The target is a protein annotated as a diguanylate cyclase, from Pseudomonadota, and the sequence used may be only one domain of it. The binder is a nanobody (VHH).

Target sequence: MNRTEQFRLLAKYNEWMNLKLYEAAASLPAEARQAERGAFFGSLHGTLQHIVAADTIWLRRFGSHARFADVLADCTALPQPPSLQGEEMEFEAMRARRVFLDRQILQWTDALGEDDLDQTLQYRSMNGSPGSRPMDGLLLHFFNHQTHHRGQATTLLSQAGADVGATDLLILVADI

Starting nanobody: EVQLVESGGGLVQAGGSLRLSCVASGISVSNAFLAWYRQPPGNERDWVATIFRSFKLYADSVKGRFTVSRDNAKNTLYLQMNSLEPEDTATYYCWDLISGIWGQGTLVTVSS

Predicted structure:
């Protein structure tokens, strides 16, 4: 499995997991999603909102690269999140944003070539500082960050009595 | 200041059609992340549809019957509702994600 195939697999895993997480979250009353539970971003809602904000920030940065400007044009049209917590979003609006982002990620990873992964991305951090990093490392960060915070979200869902079901990436890896 | 004004609600028999409008000011519908919600009598608001540029998404209960669209020249969001059922009876609201602003709502009543 080459790097582009690995990132396409991670994109499919992200969509698969996000659909299940948001379905489980939708089964809870709004008060249960918003309850302060001491998580890193406070609540289940805050955790999901952070993932959406972080993904939006990164997809806008990736879309600033000439190679991805067309395929990610709709992501760069989104407003910049005001913070890592993101803007306040009503749950169904956030879910619709999540579906939109995941479709963009699938289209983007389908367009990736191995040569694209060898390039450097120039970008600015939220405080305006310049960044310059290898594209393949940034994609690893992008998908790893989602999985890290989804781990927090699945814990909060389980504690609230919602069942997410299977979470193993292994399920999507072909049996040889 | 962002304002959203819904119109086009009314009484319709089951199986009928209506087209709702949401006229926006203070934002451009061409680049706004917009949604339709509905509030059935005695219930909470339910999400119906979302539109952002070419992206559209529908609740399962309305998929295939409702179509969201916009007219950028009129700065207006539309909801075309076909094959209406009594369960579609609700006050319909448009919502702008960025501003958090709701419209005032338009009542749709579907008689059996």
């Amino acid at each position: 499995m080459n790097r582009t195939e690995q990132f396409r697999l991670l994109a499919k895993y992200n969509e698969w997991m996000n659909l299940k997480l948001y379905e489980a979250a939708a089964s809870l009353p709004a008060e249960a999603r918003q309850a302060e539970r001491g998580a890193f971003f406070g609540s289940l809602h805050g955790t999901l909102q952070h993932i959406v904000a972080a993904d939006t920030i990164w997809l806008r940065r990736f879309g600033s690269h000439a190679r991805f400007a067309d395929v990610l044009a709709d992501c760069t049209a989104l407003p910049q999140p005001p913070s890592l917590q993101g803007e306040e979003m009503e749950f169904e609006a956030m879910r619709a944003r999540r579906v939109f982002l995941d479709r963009q990620i699938l289209q983007w990873t389908d367009a990736l070539g191995e040569d694209d992964l060898d390039q450097t991305l120039q970008y600015r951090s939220m405080n305006g500082s310049p960044g310059s990093r290898p594209m393949d490392g940034l994609l690893l960060h992008f998908f790893n960050h989602q999985t890290h915070h989804r781990g927090q979200a699945t814990t909060l869902l389980s504690q609230a009595g919602a069942d997410v079901g299977a979470t193993d990436l292994l399920i999507l890896v072909a049996d040889i | 200041e962002v304002q959203l004004v819904e119109s086009g609600g009314g009484l319709v028999q089951a199986g009928g059609s209506l087209r709702l409008s949401c006229v926006a000011s203070g934002i451009s519908v061409s680049n706004a992340f917009l949604a339709w919600y509905r509030q059935p009598p005695g219930n909470e608001r339910d999400w119906v549809a979302t539109i952002f540029r070419s992206f559209k998404l529908y609740a399962d209960s309305v998929k295939g019957r409702f179509t969201v669209s916009r007219d950028n020249a009129k700065n207006t969001l539309y909801l075309q509702m076909n094959s209406l059922e009594p369960e579609d009876t609700a006050t319909y609201y448009c919502w702008d994600l960025i501003s958090g602003i709701w419209g005032q709502g338009t009542l749709v009543t579907v008689s059996s």

The site of interest on the target comprised the helical residues Asp74, Ala77, Glu92, Ala93, Ala96, Arg97, Val99 and Phe100, and the loop residues Leu78, Pro79, Glu87, Glu88 and Glu90. Residues are numbered sequentially along each chain, so nanobody positions do not follow an antibody numbering scheme.

All structures and outcomes here were computed, and none was checked by experiment. Each trial modified the best design so far, beginning with the starting nanobody, which could not be placed reliably on the target.

## Trial 1: F55E

The first substitution was F55E, in CDR2, and predicted binding worsened. It exchanged an aromatic ring for a carboxylate, which is costly to bury. Neither version had a dependable pose, so no particular contact could be blamed, and the binder kept Phe55.

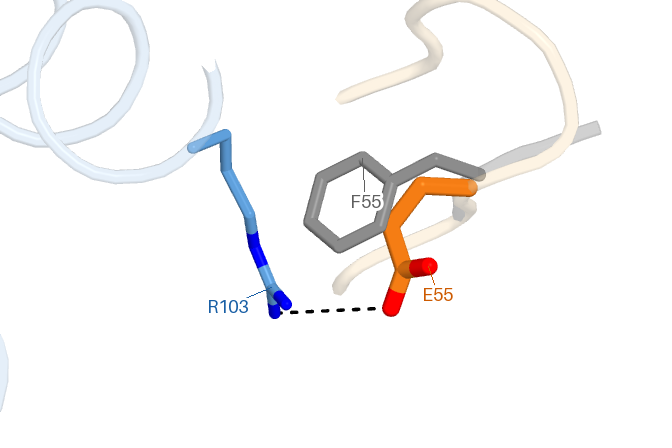
F55E near target Arg103, with the old binder laid onto the new pose, the old side chain in gray, the new one in orange and target residues in blue. The close-ups each come from a single predicted structure, whose polar contacts are dashed; some don't hold up in repeat predictions, and the text doesn't count them.

## Trial 2: A32G, R53G, F55I, G100Q

With A32G, R53G, F55I and G100Q combined, binding was expected to decrease relative to the starting design. The set spanned all three CDRs and introduced two glycines, which generally loosen loops. The pose remained uncertain and the individual effects could not be separated. None was retained.

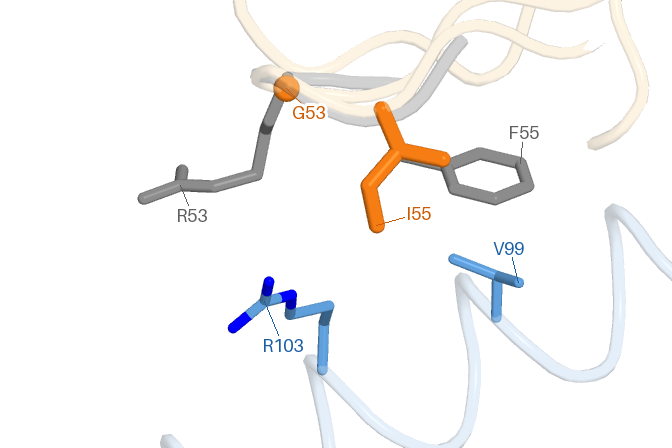
F55I and R53G with target Val99 and Arg103, the old binder superposed on the new pose.

## Trial 3: F33R, R53V, S54G, L57T

The best estimate was that F33R, R53V, S54G and L57T together weakened binding. An aromatic residue in CDR1 became positively charged, while CDR2 lost a charge and some bulk. There was still no trustworthy interface to explain the result, and the set was dropped.

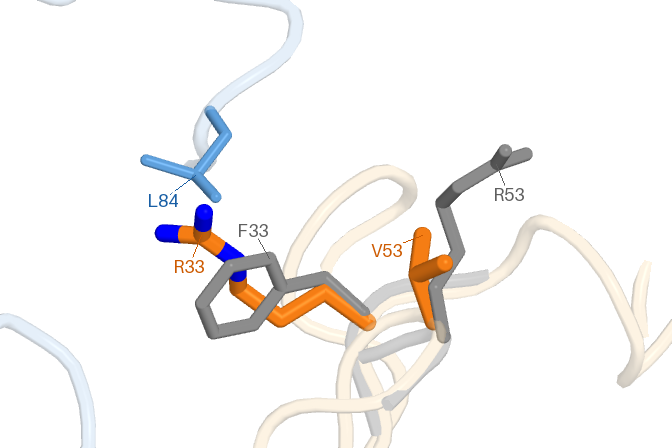
F33R and R53V with target Leu84, the old binder superposed on the new pose.

## Trial 4: F33Q, R53F, F55V, L57V

For F33Q, R53F, F55V and L57V, predicted binding was lower. This variant removed the binder's rings at positions 33 and 55 and added one at 53. Its placement on the target was unresolved, leaving the cause open, and the starting design stayed in place.

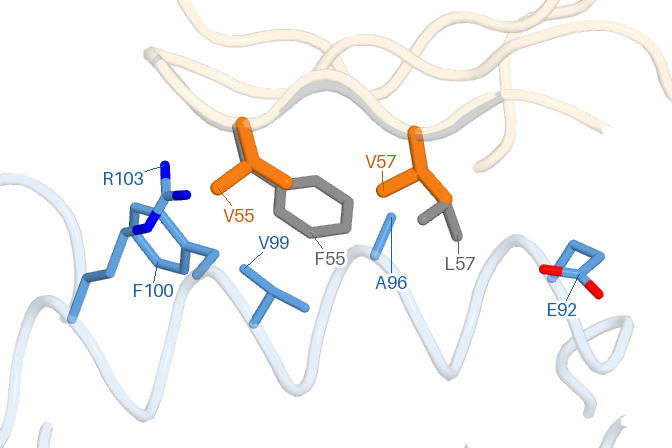
F55V and L57V with target Glu92, Ala96, Val99, Phe100 and Arg103, the old binder superposed on the new pose.

## Trial 5: F52N

The F52N substitution hurt predicted binding. It replaced a large hydrophobic side chain in CDR2 with a small polar amide. Without a reliable pose, the loss of size could not be distinguished from the gain in polarity. The binder kept Phe52.

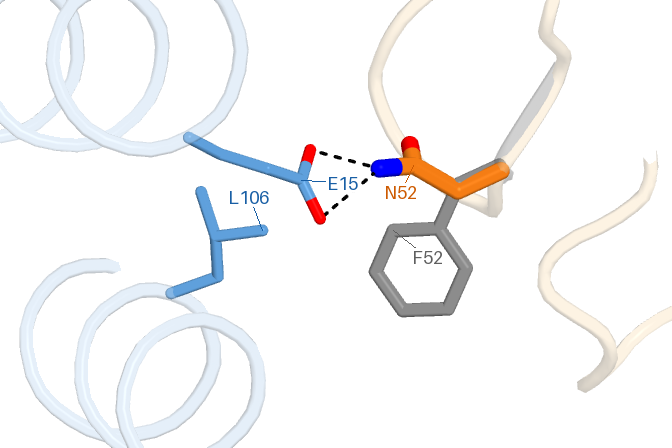
F52N with target Glu15 and Leu106, the old binder superposed on the new pose.

## Trial 6: F52I

Set against the starting design, the F52I variant was predicted to bind more weakly. Isoleucine preserved the hydrophobic character that asparagine had removed, which suggested that hydrophobicity alone was insufficient at this position. The pose was again uncertain, and the substitution was discarded.

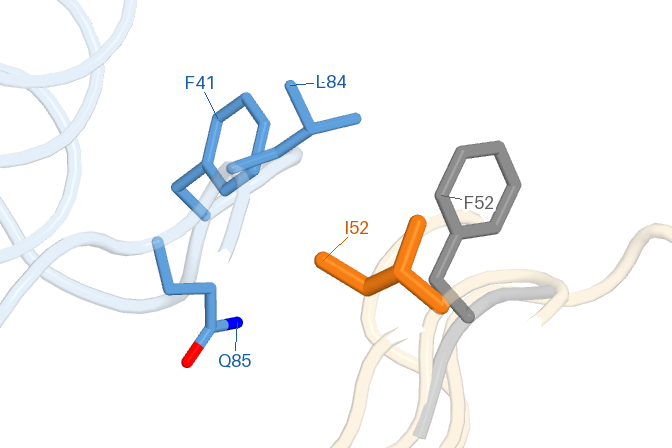
F52I with target Phe41, Leu84 and Gln85, the old binder superposed on the new pose.

## Trial 7: F33L

Next came F33L, in CDR1, and modelled binding worsened. Leucine is also nonpolar, but is smaller than phenylalanine and lacks its flat face. That may have mattered, although no dependable contacts were available to show it. Binder Phe33 stayed.

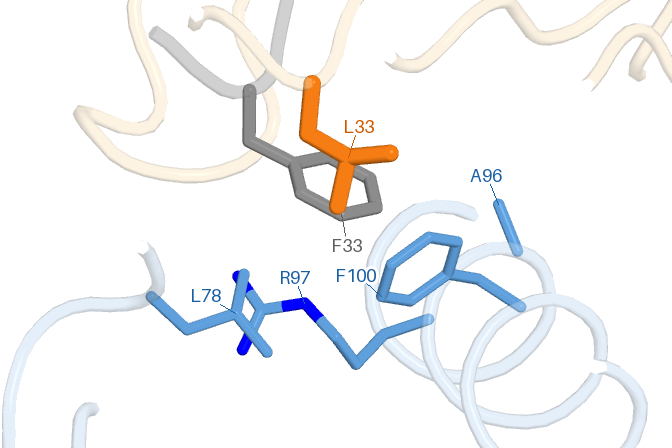
F33L with target Leu78, Ala96, Arg97 and Phe100.

## Trial 8: F52A, R53N, S54R, I98F

Once F52A, R53N, S54R and I98F were introduced, binding was expected to fall below that of the starting design. The set removed the binder's ring at 52, shifted a positive charge along CDR2 and added a ring in CDR3. The decline was consistent with the earlier replacements of Phe52, but could not be assigned to one substitution, and no clear pose emerged. The set was dropped.

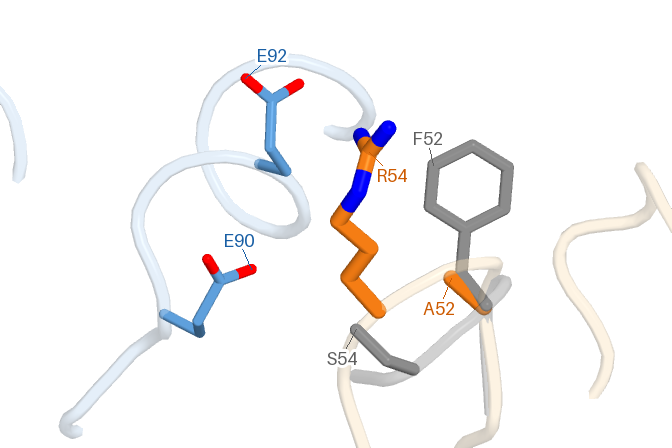
F52A and S54R with target Glu90 and Glu92, the old binder superposed on the new pose.

## Trial 9: G100R

The prediction was that G100R, in CDR3, strengthened binding. The nanobody now took up a well-defined position, with its Arg100 lying against target Glu88 and hydrogen bonding to that residue's backbone.

Arginine's long reach and hydrogen-bond donors plausibly anchored CDR3 to this acidic loop in a way glycine could not. Glutamine had been tried here only alongside other substitutions, so it offered no clean test of whether the charge was needed. G100R was carried forward.

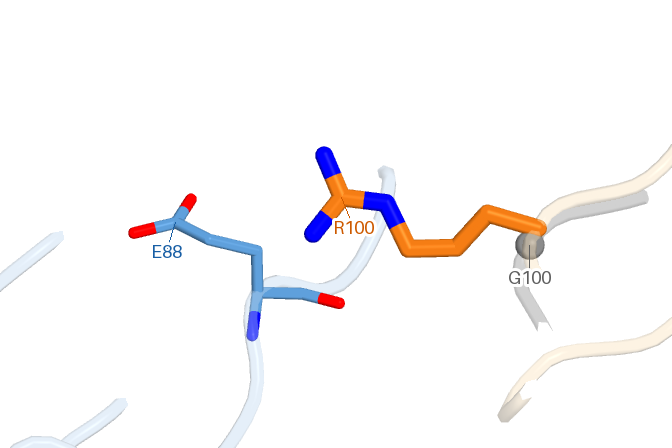
G100R with target Glu88.

## Trial 10: F52L

For F52L, predicted binding was much lower than for the best design so far. Binder Phe52 had rested against target Ala77, Leu78 and Phe100, and with leucine there the complex could no longer be modelled reliably.

Asparagine, isoleucine and leucine had now each fared worse as single substitutions. The likely reason was that this nonpolar patch needed the breadth of an aromatic ring. Phe52 was retained.

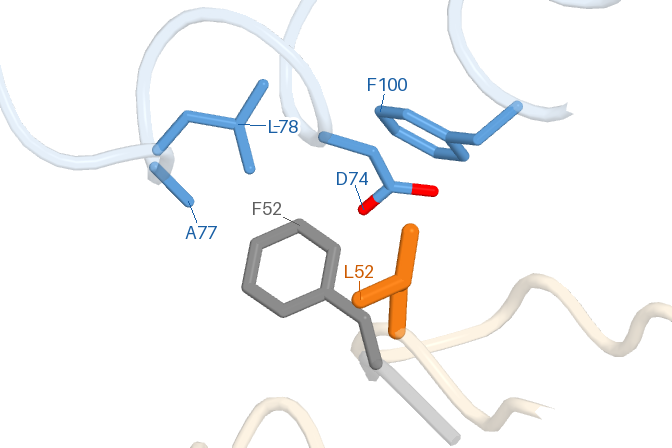
F52L with target Asp74, Ala77, Leu78 and Phe100.

## Trial 11: F33W

The F33W substitution greatly helped predicted binding. Binder Phe33 had contacted target Leu78 and Arg97, and tryptophan kept those contacts while reaching target Ala96 and Phe100 as well.

The larger indole probably filled more of the space between the target's loop and helix, where both nonpolar residues and an arginine side chain can lie against a flat ring. This reading also fitted the poorer result with the smaller leucine. F33W joined G100R in the best design so far.

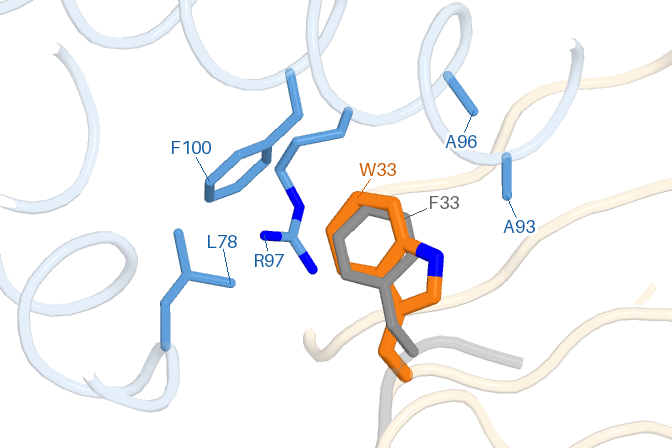
F33W with target Leu78, Ala93, Ala96, Arg97 and Phe100.

## Trial 12: L97D

Compared with the best design so far, the L97D variant was predicted to bind about the same. In CDR3, binder Leu97 had leaned on target Met89, whereas aspartate formed a salt bridge with target Arg97. The new ion pair may simply have offset the lost hydrophobic contact and the cost of taking a charge out of water. The substitution was not adopted here.

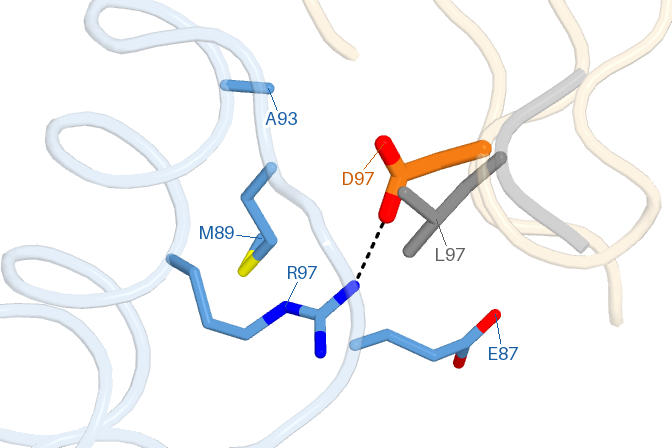
L97D with target Glu87, Met89, Ala93 and Arg97.

## Trial 13: L57G

The next substitution was L57G, in CDR2, and predicted binding held about level. Binder Leu57 had touched target Ala96 and Val99, while glycine made no lasting contact.

The surrounding interface rearranged. The binder's framework residue Trp47 met target Ala93 and Ala96, and binder Phe52 reached target Asp74. In exchange, binder Trp33 left target Ala96, and binder Tyr37 lost its hydrogen bond and packing with target Glu90. Gains and losses apparently cancelled, and Leu57 stayed.

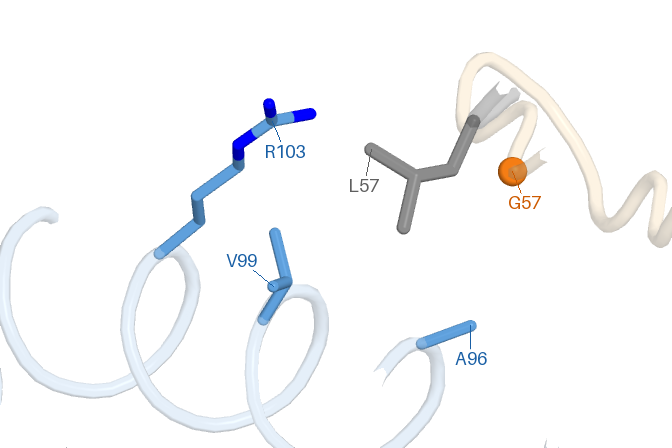
L57G with target Ala96, Val99 and Arg103.

## Trial 14: S28T, K56I, L97D, I98N

With S28T, K56I, L97D and I98N together, binding was expected to increase over the best design so far. Binder position 28, in CDR1, had no persistent target contact before or after, and position 56, in CDR2, only grazed target Arg103 as either lysine or isoleucine.

In CDR3, Asp97 again traded the contact with target Met89 for a salt bridge with target Arg97, though it also sat near the like charge of target Glu87. Binder Asn98 just brushed target Pro79, against which isoleucine had packed, and binder Trp95 lost its contact with target Ala93.

These contacts did not explain the gain. L97D alone had been neutral and the others were not isolated, so the credit belonged to the set. All four were carried forward.

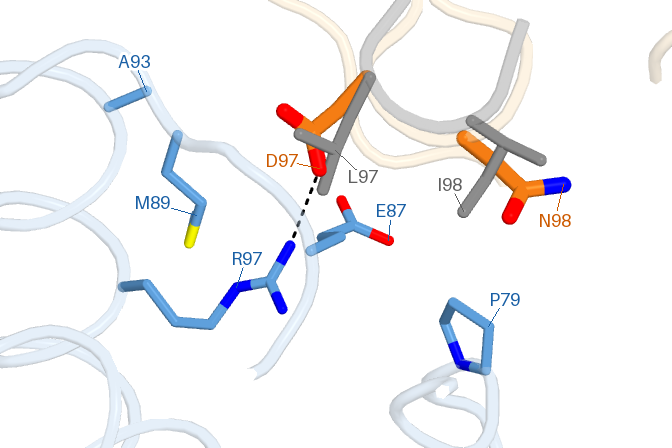
L97D and I98N with target Pro79, Glu87, Met89, Ala93 and Arg97.

## Trial 15: F55L

The calculation suggested that F55L weakened binding severely. Binder Phe55 had covered target Val99, Phe100 and Arg103, and with leucine the pose became unreliable.

A broad ring was probably needed to span this stretch of helix. That inference agreed with the poorer result for glutamate, and with those for the combinations containing isoleucine or valine at this position. Phe55 was retained.

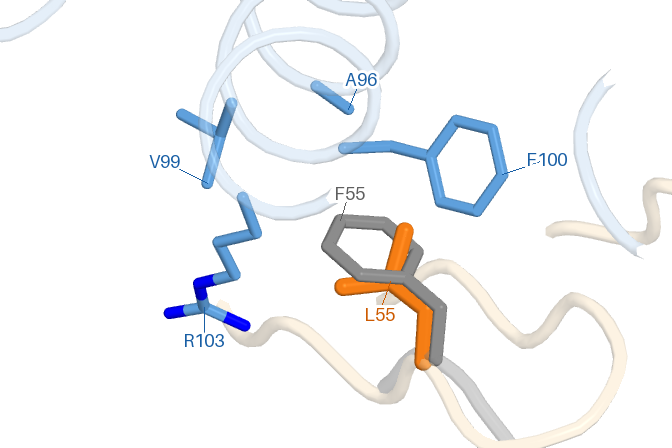
F55L with target Ala96, Val99, Phe100 and Arg103.

## Trial 16: L57G

For L57G, now made on the design from trial 14, predicted binding was higher. As before, the binder gave up leucine's contacts with target Ala96 and Val99, and its Trp47 settled against target Ala93 and Ala96. Binder Trp33 again left target Ala96, and binder Tyr37 lost its hydrogen bond to target Glu90. This time, binder Phe55 also gained target Ala96 while releasing target Arg103.

Removing the leucine may have let neighboring rings sit more closely on the target's alanines. Since the same substitution had been neutral in trial 13, its benefit appeared to depend on the rest of the binder. L57G was carried forward.

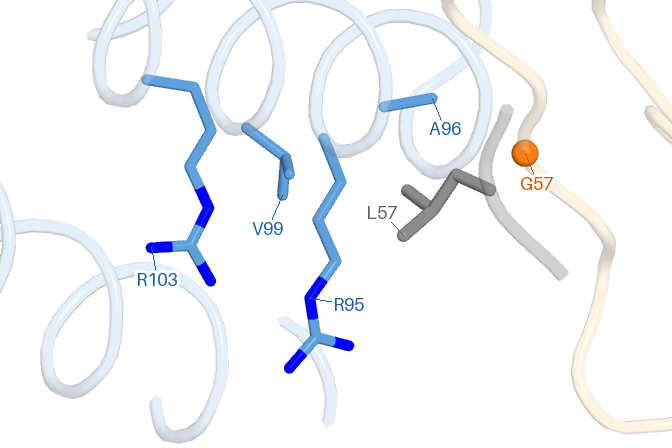
L57G with target Arg95, Ala96, Val99 and Arg103.

## Trial 17: N98E

The N98E substitution was roughly neutral for predicted binding. Binder Asn98 by now lay against target Pro79, and glutamate did the same, while binder Arg53 lost its contact with target Ala77. The added charge found no salt-bridge partner, which may explain why it brought nothing. Asn98 stayed.

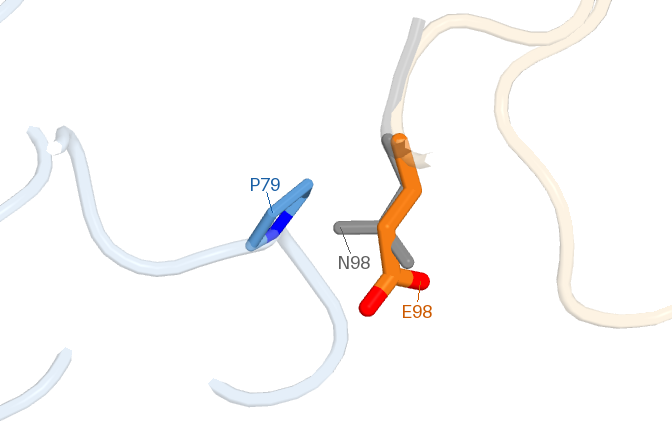
N98E with target Pro79.

## Trial 18: N98F

Against the best design so far, the N98F variant was expected to bind about equally well. The ring kept the contact with target Pro79 and extended to target Leu78, but binder Phe52 and Arg53 both lost touch with target Ala77. Extra packing in CDR3 may have been cancelled by the losses in CDR2, and the substitution was not kept.

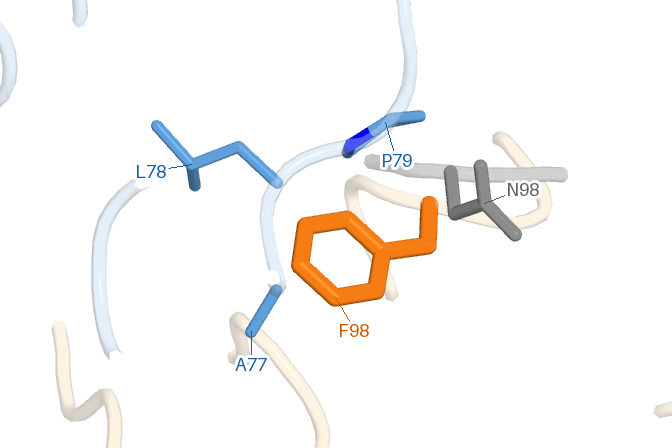
N98F with target Ala77, Leu78 and Pro79.

## The final design

The best design overall came from trial 16 and carried S28T, F33W, K56I, L57G, L97D, I98N and G100R. It had a confidently modelled interface and was predicted to bind far better than the starting nanobody.

Final nanobody: EVQLVESGGGLVQAGGSLRLSCVASGITVSNAWLAWYRQPPGNERDWVATIFRSFIGYADSVKGRFTVSRDNAKNTLYLQMNSLEPEDTATYYCWDDNSRIWGQGTLVTVSS

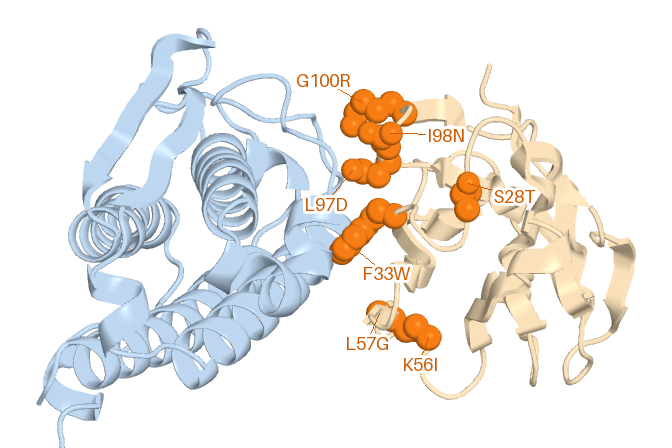
The whole final complex, with the target in pale blue, the binder in pale orange and the side chains that differ from the start as orange spheres.

## What this target wants from a binder

The predictions favored large aromatic side chains over the nonpolar patch around target Leu78 and Phe100. Binder Trp33 contacted target Leu78, Arg97 and Phe100, binder Phe52 covered target Asp74, Ala77, Leu78 and Phe100, and binder Phe55 covered target Ala96, Val99 and Phe100. Framework Trp47, which was never varied, extended the interface over target Glu92, Ala93 and Ala96. In the later background, glycine at binder position 57 was preferred to leucine, perhaps because it left room for these rings.

Complementary charges surrounded that core. Arginine at binder position 100 had the clearest support, and in the final model it paired with target Glu87 and hydrogen bonded to the backbone of target Glu88. Binder Arg53 formed a salt bridge with target Asp74 and binder Asp97 formed one with target Arg97, although Arg53 was never varied alone and Asp97 was neutral by itself. Binder position 98, beside target Pro79, tolerated amide, acidic and aromatic side chains about equally.

The predictions argued most strongly against replacing the rings at binder positions 33, 52 and 55 with smaller or polar side chains, since even leucine fared worse at each. They also gave no reason to favor an added salt bridge or extra packing when it came at the cost of existing contacts.